The target is a glutaredoxin, a type of small thiol-dependent redox protein, from a Candidatus Helarchaeota archaeon.

Its sequence, possibly one domain of the full protein: MEPKTVSGNIQKHDVMLYTISTCIWCVRLKNKLKNRDIQYKYIDIDLIPHKEKERIKRQLREVKSRLAFPMMFVDDSFIPNMETDQKIEELVRDGNDV

The starting binder, a 119-residue nanobody: QVQLVESGGGLVQAGGSLRLSCAASGYTSSIDLMGWYRQAPGKERELVAGIDLNDGSTYYADSVKGRFTISRDNAKNTVYLQMNSLKPEDTAVYYCAASSEADIGLYYWGQGTQVTVSS

Here is the predicted structure of the unmutated complex.
């Protein structure tokens, strides 16, 4: 399943989310990225076929044993939930650096 | 533990308004996000609106934008959903939800309050 892309002018880094479509934390993170004009990709894992969902969950468990969504990756590095606000500020600063 | 009690549901004619309240009690200092979900018969529960209790940011489903407003009191232990221009499609059981950044996989839920919009 290919991720959906939300366009934004800040594109220096690859931002990838794994989300649940009805998850308020997931909606919150998507809105934070959009409001800061950061391009990101996402997969709502509750909306994809069961086999693909289970495959993705197995891959994510290699990073974190107890899955909780959203999960954010920047340049393939997992960003812990408590660090996402700081990472967003860093992405904005890097995107504005001339 | 956190307990959530919804109130304000009822029967209203299309075009009318209702205001839902959700009172949180117990260990509420740990709650960072609150919101409203709804579930109509035969449908999956859907997010309606949410509010970040730390910075006041609000979030809405597209189906309710411009008609519904989520707000909170100063103590951050009660949230409200003002529902205007109600449609029969808004008929559902409305649930209050709360969650903590410390454990984003865990949600506290209220018992639900019925909203019925007649044509």

The site centres on the target's helical residues Ile24, Trp25, Val27, Arg28, Asn31 and Lys32. Around them lie Asn81, Met82 and Asp85, also helical, and loop residues including Thr22, Arg66 and Ala68. Numbering is sequential along each chain, with no antibody scheme.

All structures and binding effects here come from computation, not experiment. Each mutant is built on the best binder so far, the incumbent, and compared with it.

## Mutant 1: Tyr107Leu

The binder's Tyr107, in CDR3, rests against target Ile24. Bottom line on Tyr107Leu: poorer predicted binding. No reliable binding pose emerges. Leucine keeps the hydrophobicity, but may lack the ring's reach and flat surface.

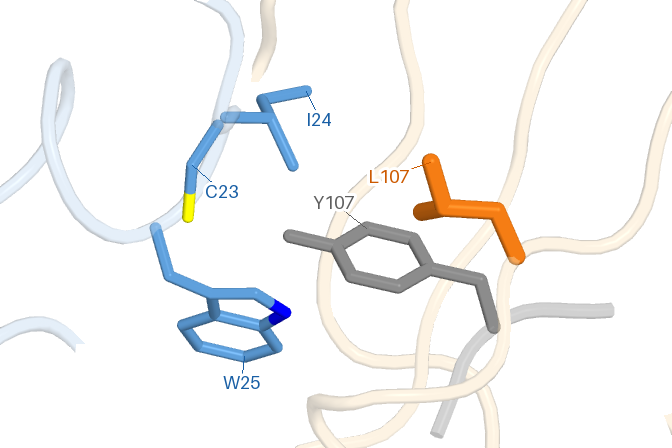
Tyr107Leu beside target Cys23, Ile24 and Trp25, with the old side chain gray, the new one orange and the target blue. Each close-up shows one of several predicted models, with close polar atoms joined by dashes; a bond that most other predictions lack is treated as absent in the text.

## Mutant 2: Gly50Leu + Asp52Tyr + Ser99Phe

In CDR2, Gly50 grazes target Ile24 and Asp52 forms a salt bridge with target Arg28. Ser99, in CDR3, touches and hydrogen-bonds to target Trp25. With these substitutions, predicted affinity falls sharply, and the complex cannot be modelled with confidence. Added bulk and lost polar partners are both plausible causes.

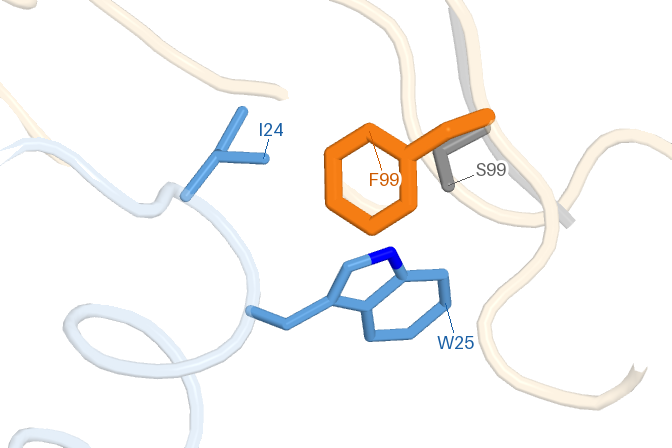
Ser99Phe near target Ile24 and Trp25, overlaid on the incumbent's pose.

## Mutant 3: Met34Phe + Gly35Leu + Glu101Met

Met34 and Gly35, in CDR1, only brush target Ile24. Glu101, in CDR3, lies on target Trp25 and hydrogen-bonds through its backbone to Asn81, but sits near the like-charged Asp85. Against the incumbent, this combination likely loses on binding.

Leu35 meets target Ile24, Met101 meets Trp25, Asn81 and Met82, and Phe34 finds no consistent partner. Despite other gains, the binder's framework Tyr37 loses its hydrogen bonds to the backbone of target Thr22 and Ile24, and binder Leu33 leaves target Arg28. The new packing may come at the cost of proper seating.

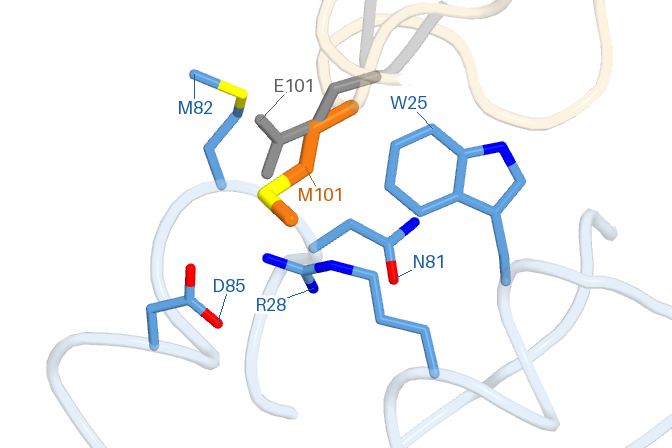
Glu101Met with target Trp25, Arg28, Asn81, Met82 and Asp85.

## Mutant 4: Leu33Phe

Leu33, in CDR1, nestles against target Ile24, Trp25 and Arg28. Predicted affinity for the Leu33Phe mutant goes down steeply, with no dependable pose. A rigid ring is probably too large for the space among those side chains.

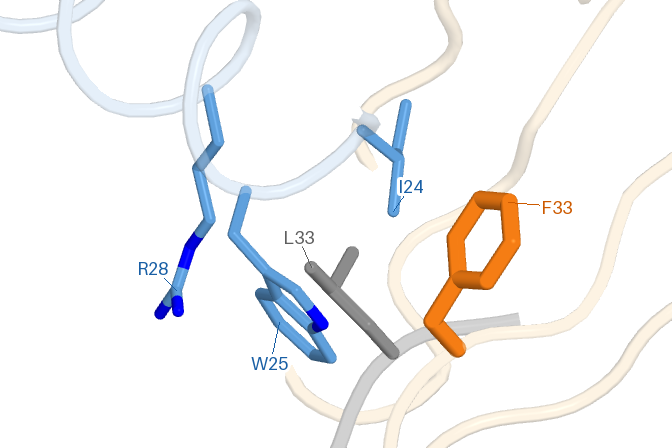
Leu33Phe with target Ile24, Trp25 and Arg28.

## Mutant 5: Glu101Arg

This reverses the charge of Glu101, which lies on target Trp25 close to the acidic Asp85. If we introduce Glu101Arg, we can expect tighter binding, and it becomes the incumbent.

Arg101 forms a salt bridge with target Asp85, packs against Trp25 and Met82, and hydrogen-bonds to the Asn81 backbone. Binder Asp55 also pairs with target Lys32. Turning repulsion into attraction probably outweighs the new proximity to the target's positive Arg28.

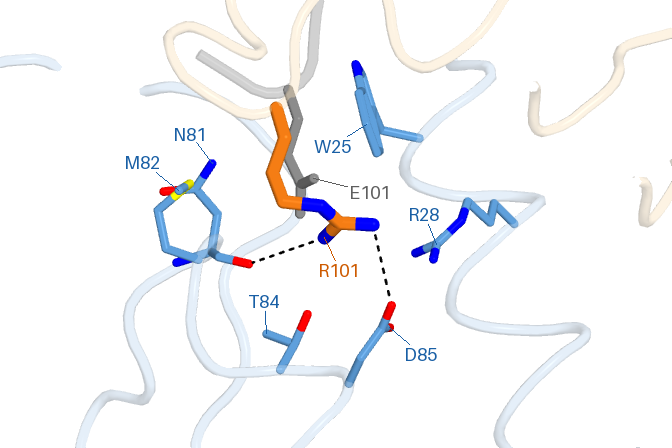
Glu101Arg with target Trp25, Arg28, Asn81, Met82, Thr84 and Asp85.

## Mutant 6: Ser99Ile

The binder's Ser99 sits against target Trp25 and hydrogen-bonds to it. Bottom line on Ser99Ile: much poorer predicted binding, without a trustworthy pose. Isoleucine has no hydroxyl to offer, and its branches may crowd the indole ring.

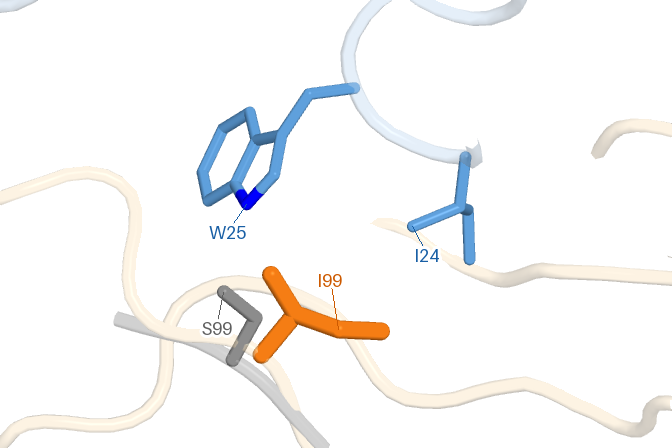
Ser99Ile near target Ile24 and Trp25, overlaid on the incumbent's pose.

## Mutant 7: Leu33Pro

Proline replaces the leucine that touches target Ile24, Trp25 and Arg28. Through Leu33Pro, the binder's predicted affinity falls a long way, and its placement becomes uncertain. Proline restricts the backbone and removes an amide hydrogen, so it may distort CDR1.

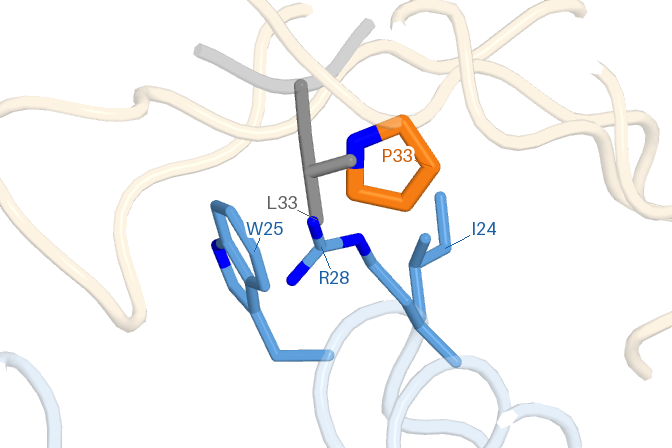
Leu33Pro with target Ile24, Trp25 and Arg28.

## Mutant 8: Asp55Trp

Asp55, in CDR2, has a salt bridge to target Lys32. Against the incumbent, Asp55Trp likely loses on binding. The tryptophan only skims target Arg28, so it seems to give up a charge pair without finding a surface to bury against.

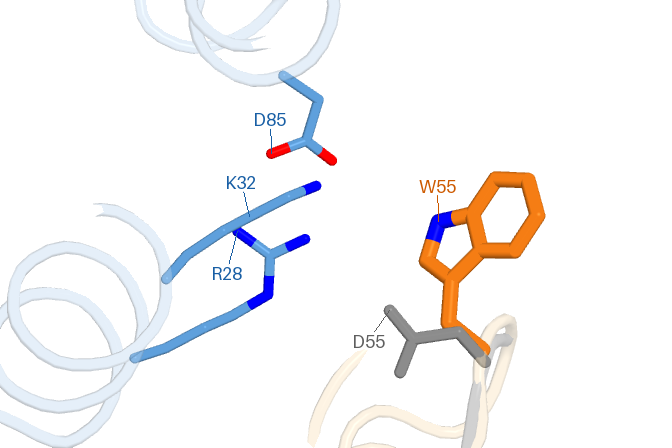
Asp55Trp with target Arg28, Lys32 and Asp85.

## Mutant 9: Tyr59Met

In the incumbent, CDR2's Tyr59 leans on target Arg28 and Asn31. Predicted affinity for the Tyr59Met mutant goes up, and it takes over, carrying Arg101 with it. Met59 contacts target Val27 and Arg28. A flexible nonpolar chain may follow this helix surface better than a stiff ring does.

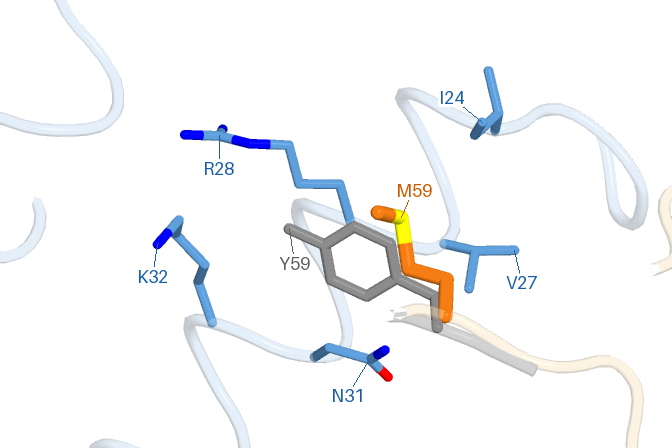
Tyr59Met with target Ile24, Val27, Arg28, Asn31 and Lys32.

## Mutant 10: Ser99Phe

Phenylalanine, this time alone, replaces the serine hydrogen-bonded to target Trp25. If we introduce Ser99Phe, we can expect far looser binding, and no convincing pose is found. There is probably no room for ring stacking here. This substitution could have been enough to sink mutant 2, though the incumbent has since changed.

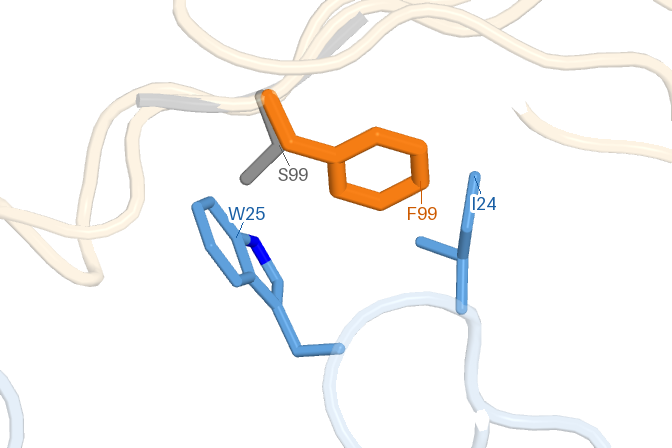
The single substitution Ser99Phe near target Ile24 and Trp25, overlaid on the incumbent's pose.

## Mutant 11: Ser99Met

Methionine offers an unbranched, flexible replacement for the same serine against target Trp25. Bottom line on Ser99Met: much poorer predicted binding, again with no settled pose. Flexibility does not help, which points to size, the missing hydroxyl, or both.

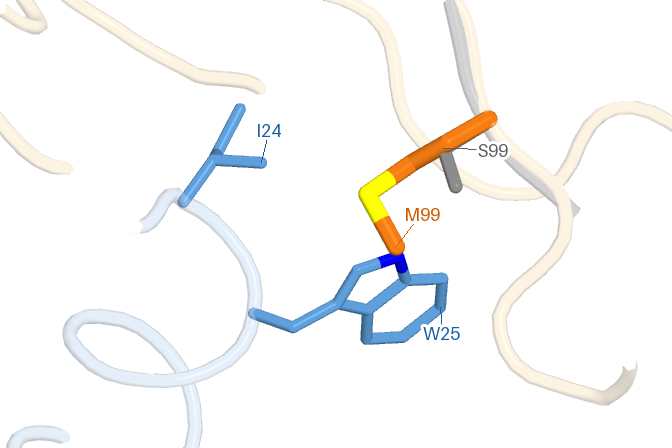
Ser99Met near target Ile24 and Trp25, overlaid on the incumbent's pose.

## Mutant 12: Asp32Ile

The binder's Asp32, in CDR1, lies against target Trp25. With Asp32Ile, predicted affinity falls. Isoleucine keeps that contact, and binder Arg101 shows its intermittent hydrogen bond to the target's Asn81 backbone, so the contacts do not explain the loss.

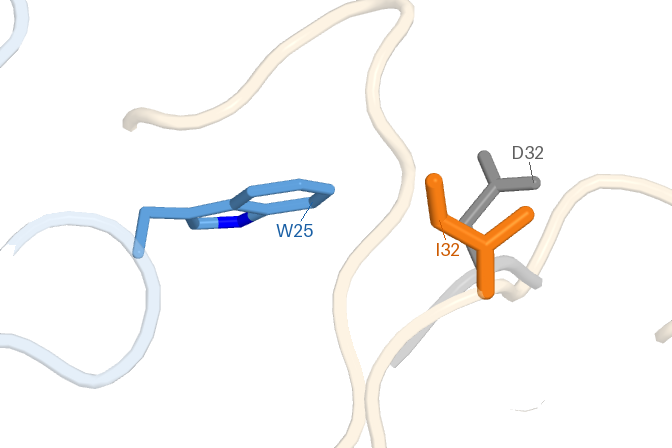
Asp32Ile beside target Trp25.

## Mutant 13: Leu33Val + Gly50Val + Thr58Asp

Leu33 touches target Ile24, Trp25 and Arg28. In CDR2, Gly50 just reaches target Ile24, and Thr58 just reaches Asn31. Against the incumbent, this combination likely wins on binding, and all three substitutions are carried forward.

Val33 keeps target Ile24 and Trp25 but lets go of Arg28, while Val50 packs against Ile24 and Val27. Asp58 has no regular target partner. Binder Tyr37 trades its hydrogen bond to the Ile24 backbone for packing on that residue, and binder Met59 reaches target Asn31. A snugger hydrophobic fit around Ile24 is a plausible reason, but no single substitution can be credited.

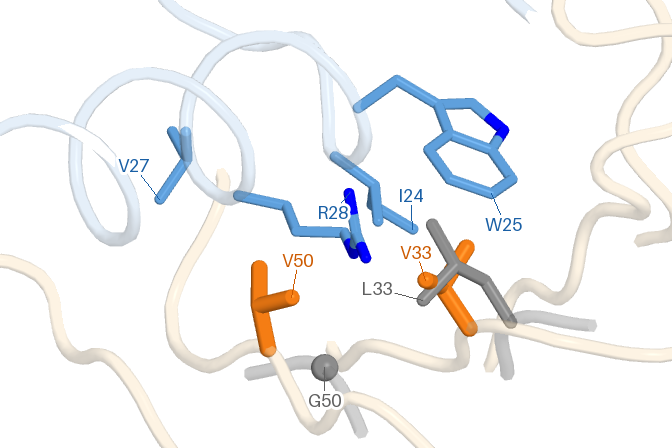
Leu33Val and Gly50Val with target Ile24, Trp25, Val27 and Arg28.

## Mutant 14: Asp32Arg + Gly35Tyr + Arg101Ser

Binder Asp32 touches target Trp25, and Gly35 grazes Ile24. Arg101 lies on target Trp25 and Met82 and pairs with Asp85. Predicted affinity for this mutant goes down sharply, and no reliable pose remains. Losing the salt bridge, crowding Ile24 and adding positive charge toward the helix bearing Arg28 could each contribute.

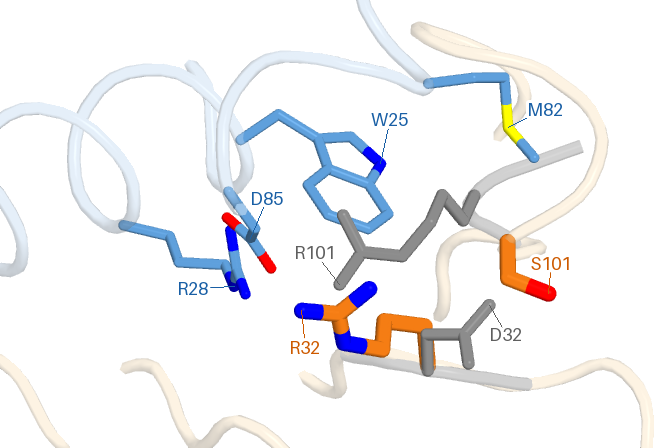
Arg101Ser and Asp32Arg with target Trp25, Arg28, Met82 and Asp85, overlaid on the incumbent's pose.

## Mutant 15: Ala97Leu

Ala97, at the start of CDR3, makes only glancing contact with target Ile24. If we introduce Ala97Leu, we can expect much looser binding.

Leu97 does pack on target Ile24, but framework Leu47 loses both Thr22 and Ile24. Binder Tyr37 stops packing on Ile24, though it regains the backbone hydrogen bond. The larger side chain seems to push the target away from the framework.

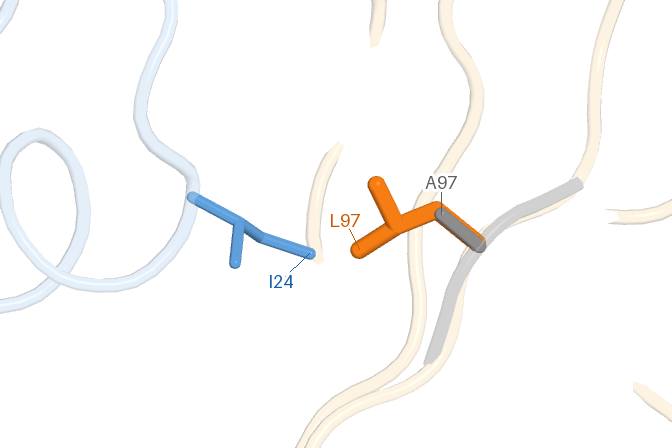
Ala97Leu beside target Ile24.

## Mutant 16: Val33Ser + Ser57Ala + Tyr107Phe

Binder Val33 and Tyr107 both touch target Ile24 and Trp25, while Ser57, in CDR2, brushes Asn31. Bottom line on this combination: far poorer predicted binding, with no credible pose. A polar serine on the hydrophobic patch is one suspect, but the hydroxyls removed at 57 and 107 may matter too.

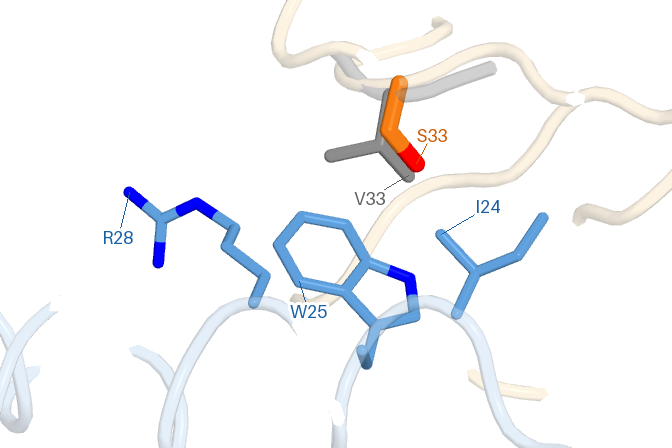
Val33Ser with target Ile24, Trp25 and Arg28, overlaid on the incumbent's pose.

## Mutant 17: Asp32Glu + Asp52Glu + Arg101Gln

Binder Asp32 contacts target Trp25, Asp52 pairs with Arg28, and Arg101 pairs with Asp85 while covering Trp25 and Met82. Through these substitutions, predicted affinity falls steeply and the pose becomes uncertain. Glutamine cannot form a salt bridge, and the longer acids may overshoot their places, but these effects cannot be separated.

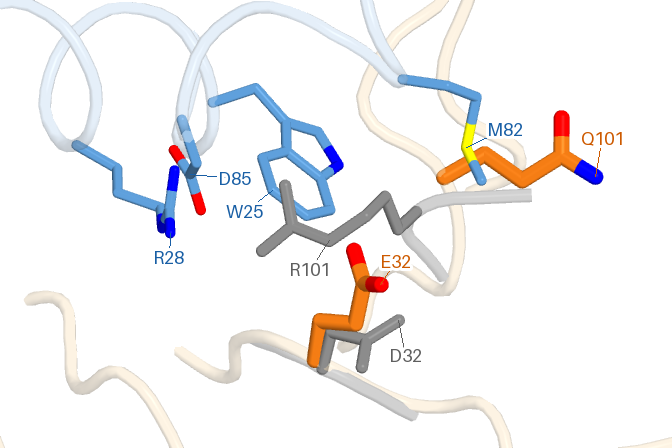
Arg101Gln and Asp32Glu with target Trp25, Arg28, Met82 and Asp85, overlaid on the incumbent's pose.

## Mutant 18: Gly105Ser

Gly105, in CDR3, lightly touches target Arg66 and Ala68. Against the incumbent, Gly105Ser likely ties on binding, so glycine stays. Serine makes the same faint contacts, suggesting that this edge position has room for a small side chain but gains little from it.

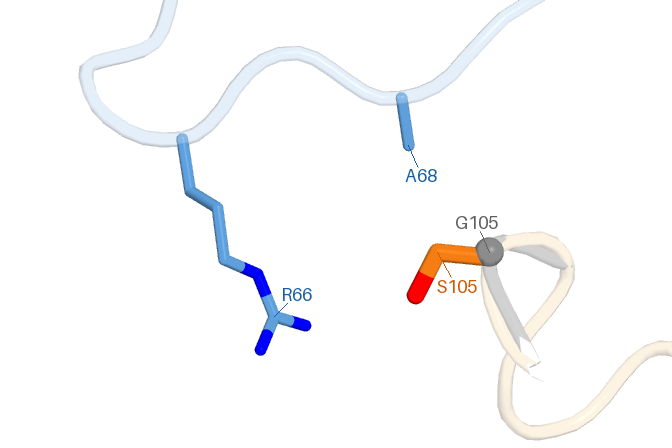
Gly105Ser with target Arg66 and Ala68.

## Mutant 19: Ser99Arg

A long, charged hydrogen-bond donor replaces the serine bonded to target Trp25. Predicted affinity for the Ser99Arg mutant goes down heavily, and no pose can be trusted. Like isoleucine, phenylalanine and methionine, arginine is larger than serine and lacks its hydroxyl, so a tight polar niche would explain all four results.

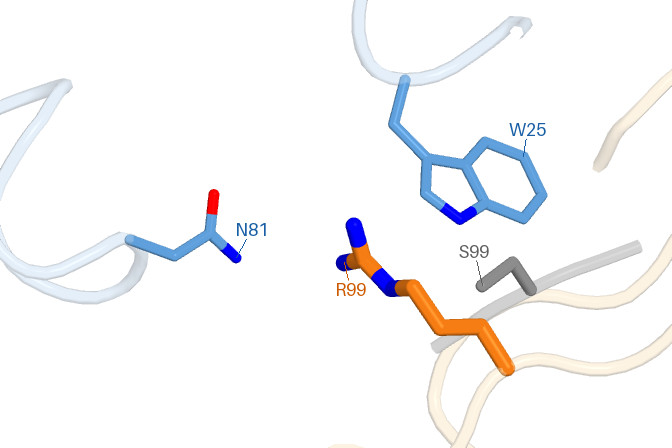
Ser99Arg near target Trp25 and Asn81, overlaid on the incumbent's pose.

## The final design

The best design is mutant 13, which carries Leu33Val + Gly50Val + Thr58Asp + Tyr59Met + Glu101Arg. It is predicted to bind far better than the starting nanobody, and its interface is modelled with confidence.

Its sequence: QVQLVESGGGLVQAGGSLRLSCAASGYTSSIDVMGWYRQAPGKERELVAVIDLNDGSDMYADSVKGRFTISRDNAKNTVYLQMNSLKPEDTAVYYCAASSRADIGLYYWGQGTQVTVSS

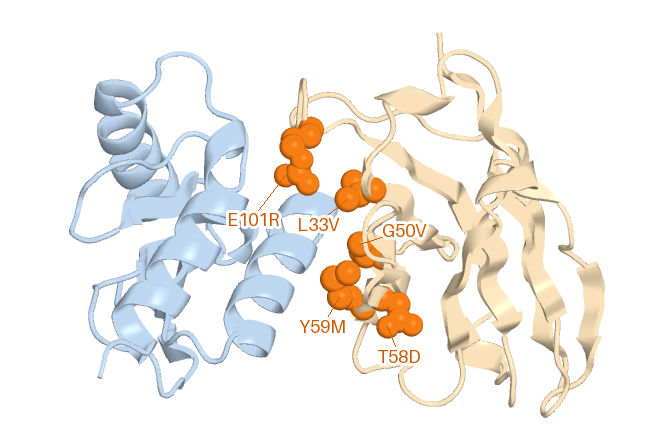
The whole final complex, with the target pale blue, the binder pale orange and the side chains that differ from the start as orange spheres.

## What this target wants

The predictions favor a close-fitting, mostly nonpolar surface around target Ile24, Trp25 and Val27. The binder supplies it with valines at 33 and 50, a flexible Met59, framework Tyr37 and Leu47, and Ile104 and Tyr107 from CDR3. Tyr37 also hydrogen-bonds to the target's Thr22 backbone. Against Trp25, the predictions favor keeping the small, polar Ser99, as well as Asp32.

Around that core, they favor complementary charges: binder Arg101 for target Asp85, Asp52 for Arg28, Asp55 for Lys32 and Asp103 for Arg66. Single substitutions support the choices at 101 and 55, while the other pairs rest mainly on the modelled contacts.

They disfavor larger residues at binder positions 97 and 99, phenylalanine or proline at 33, leucine at 107, and giving up a salt bridge for hydrophobic bulk. Even a new contact with target Ile24 can accompany weaker predicted binding when the framework's own contacts are lost.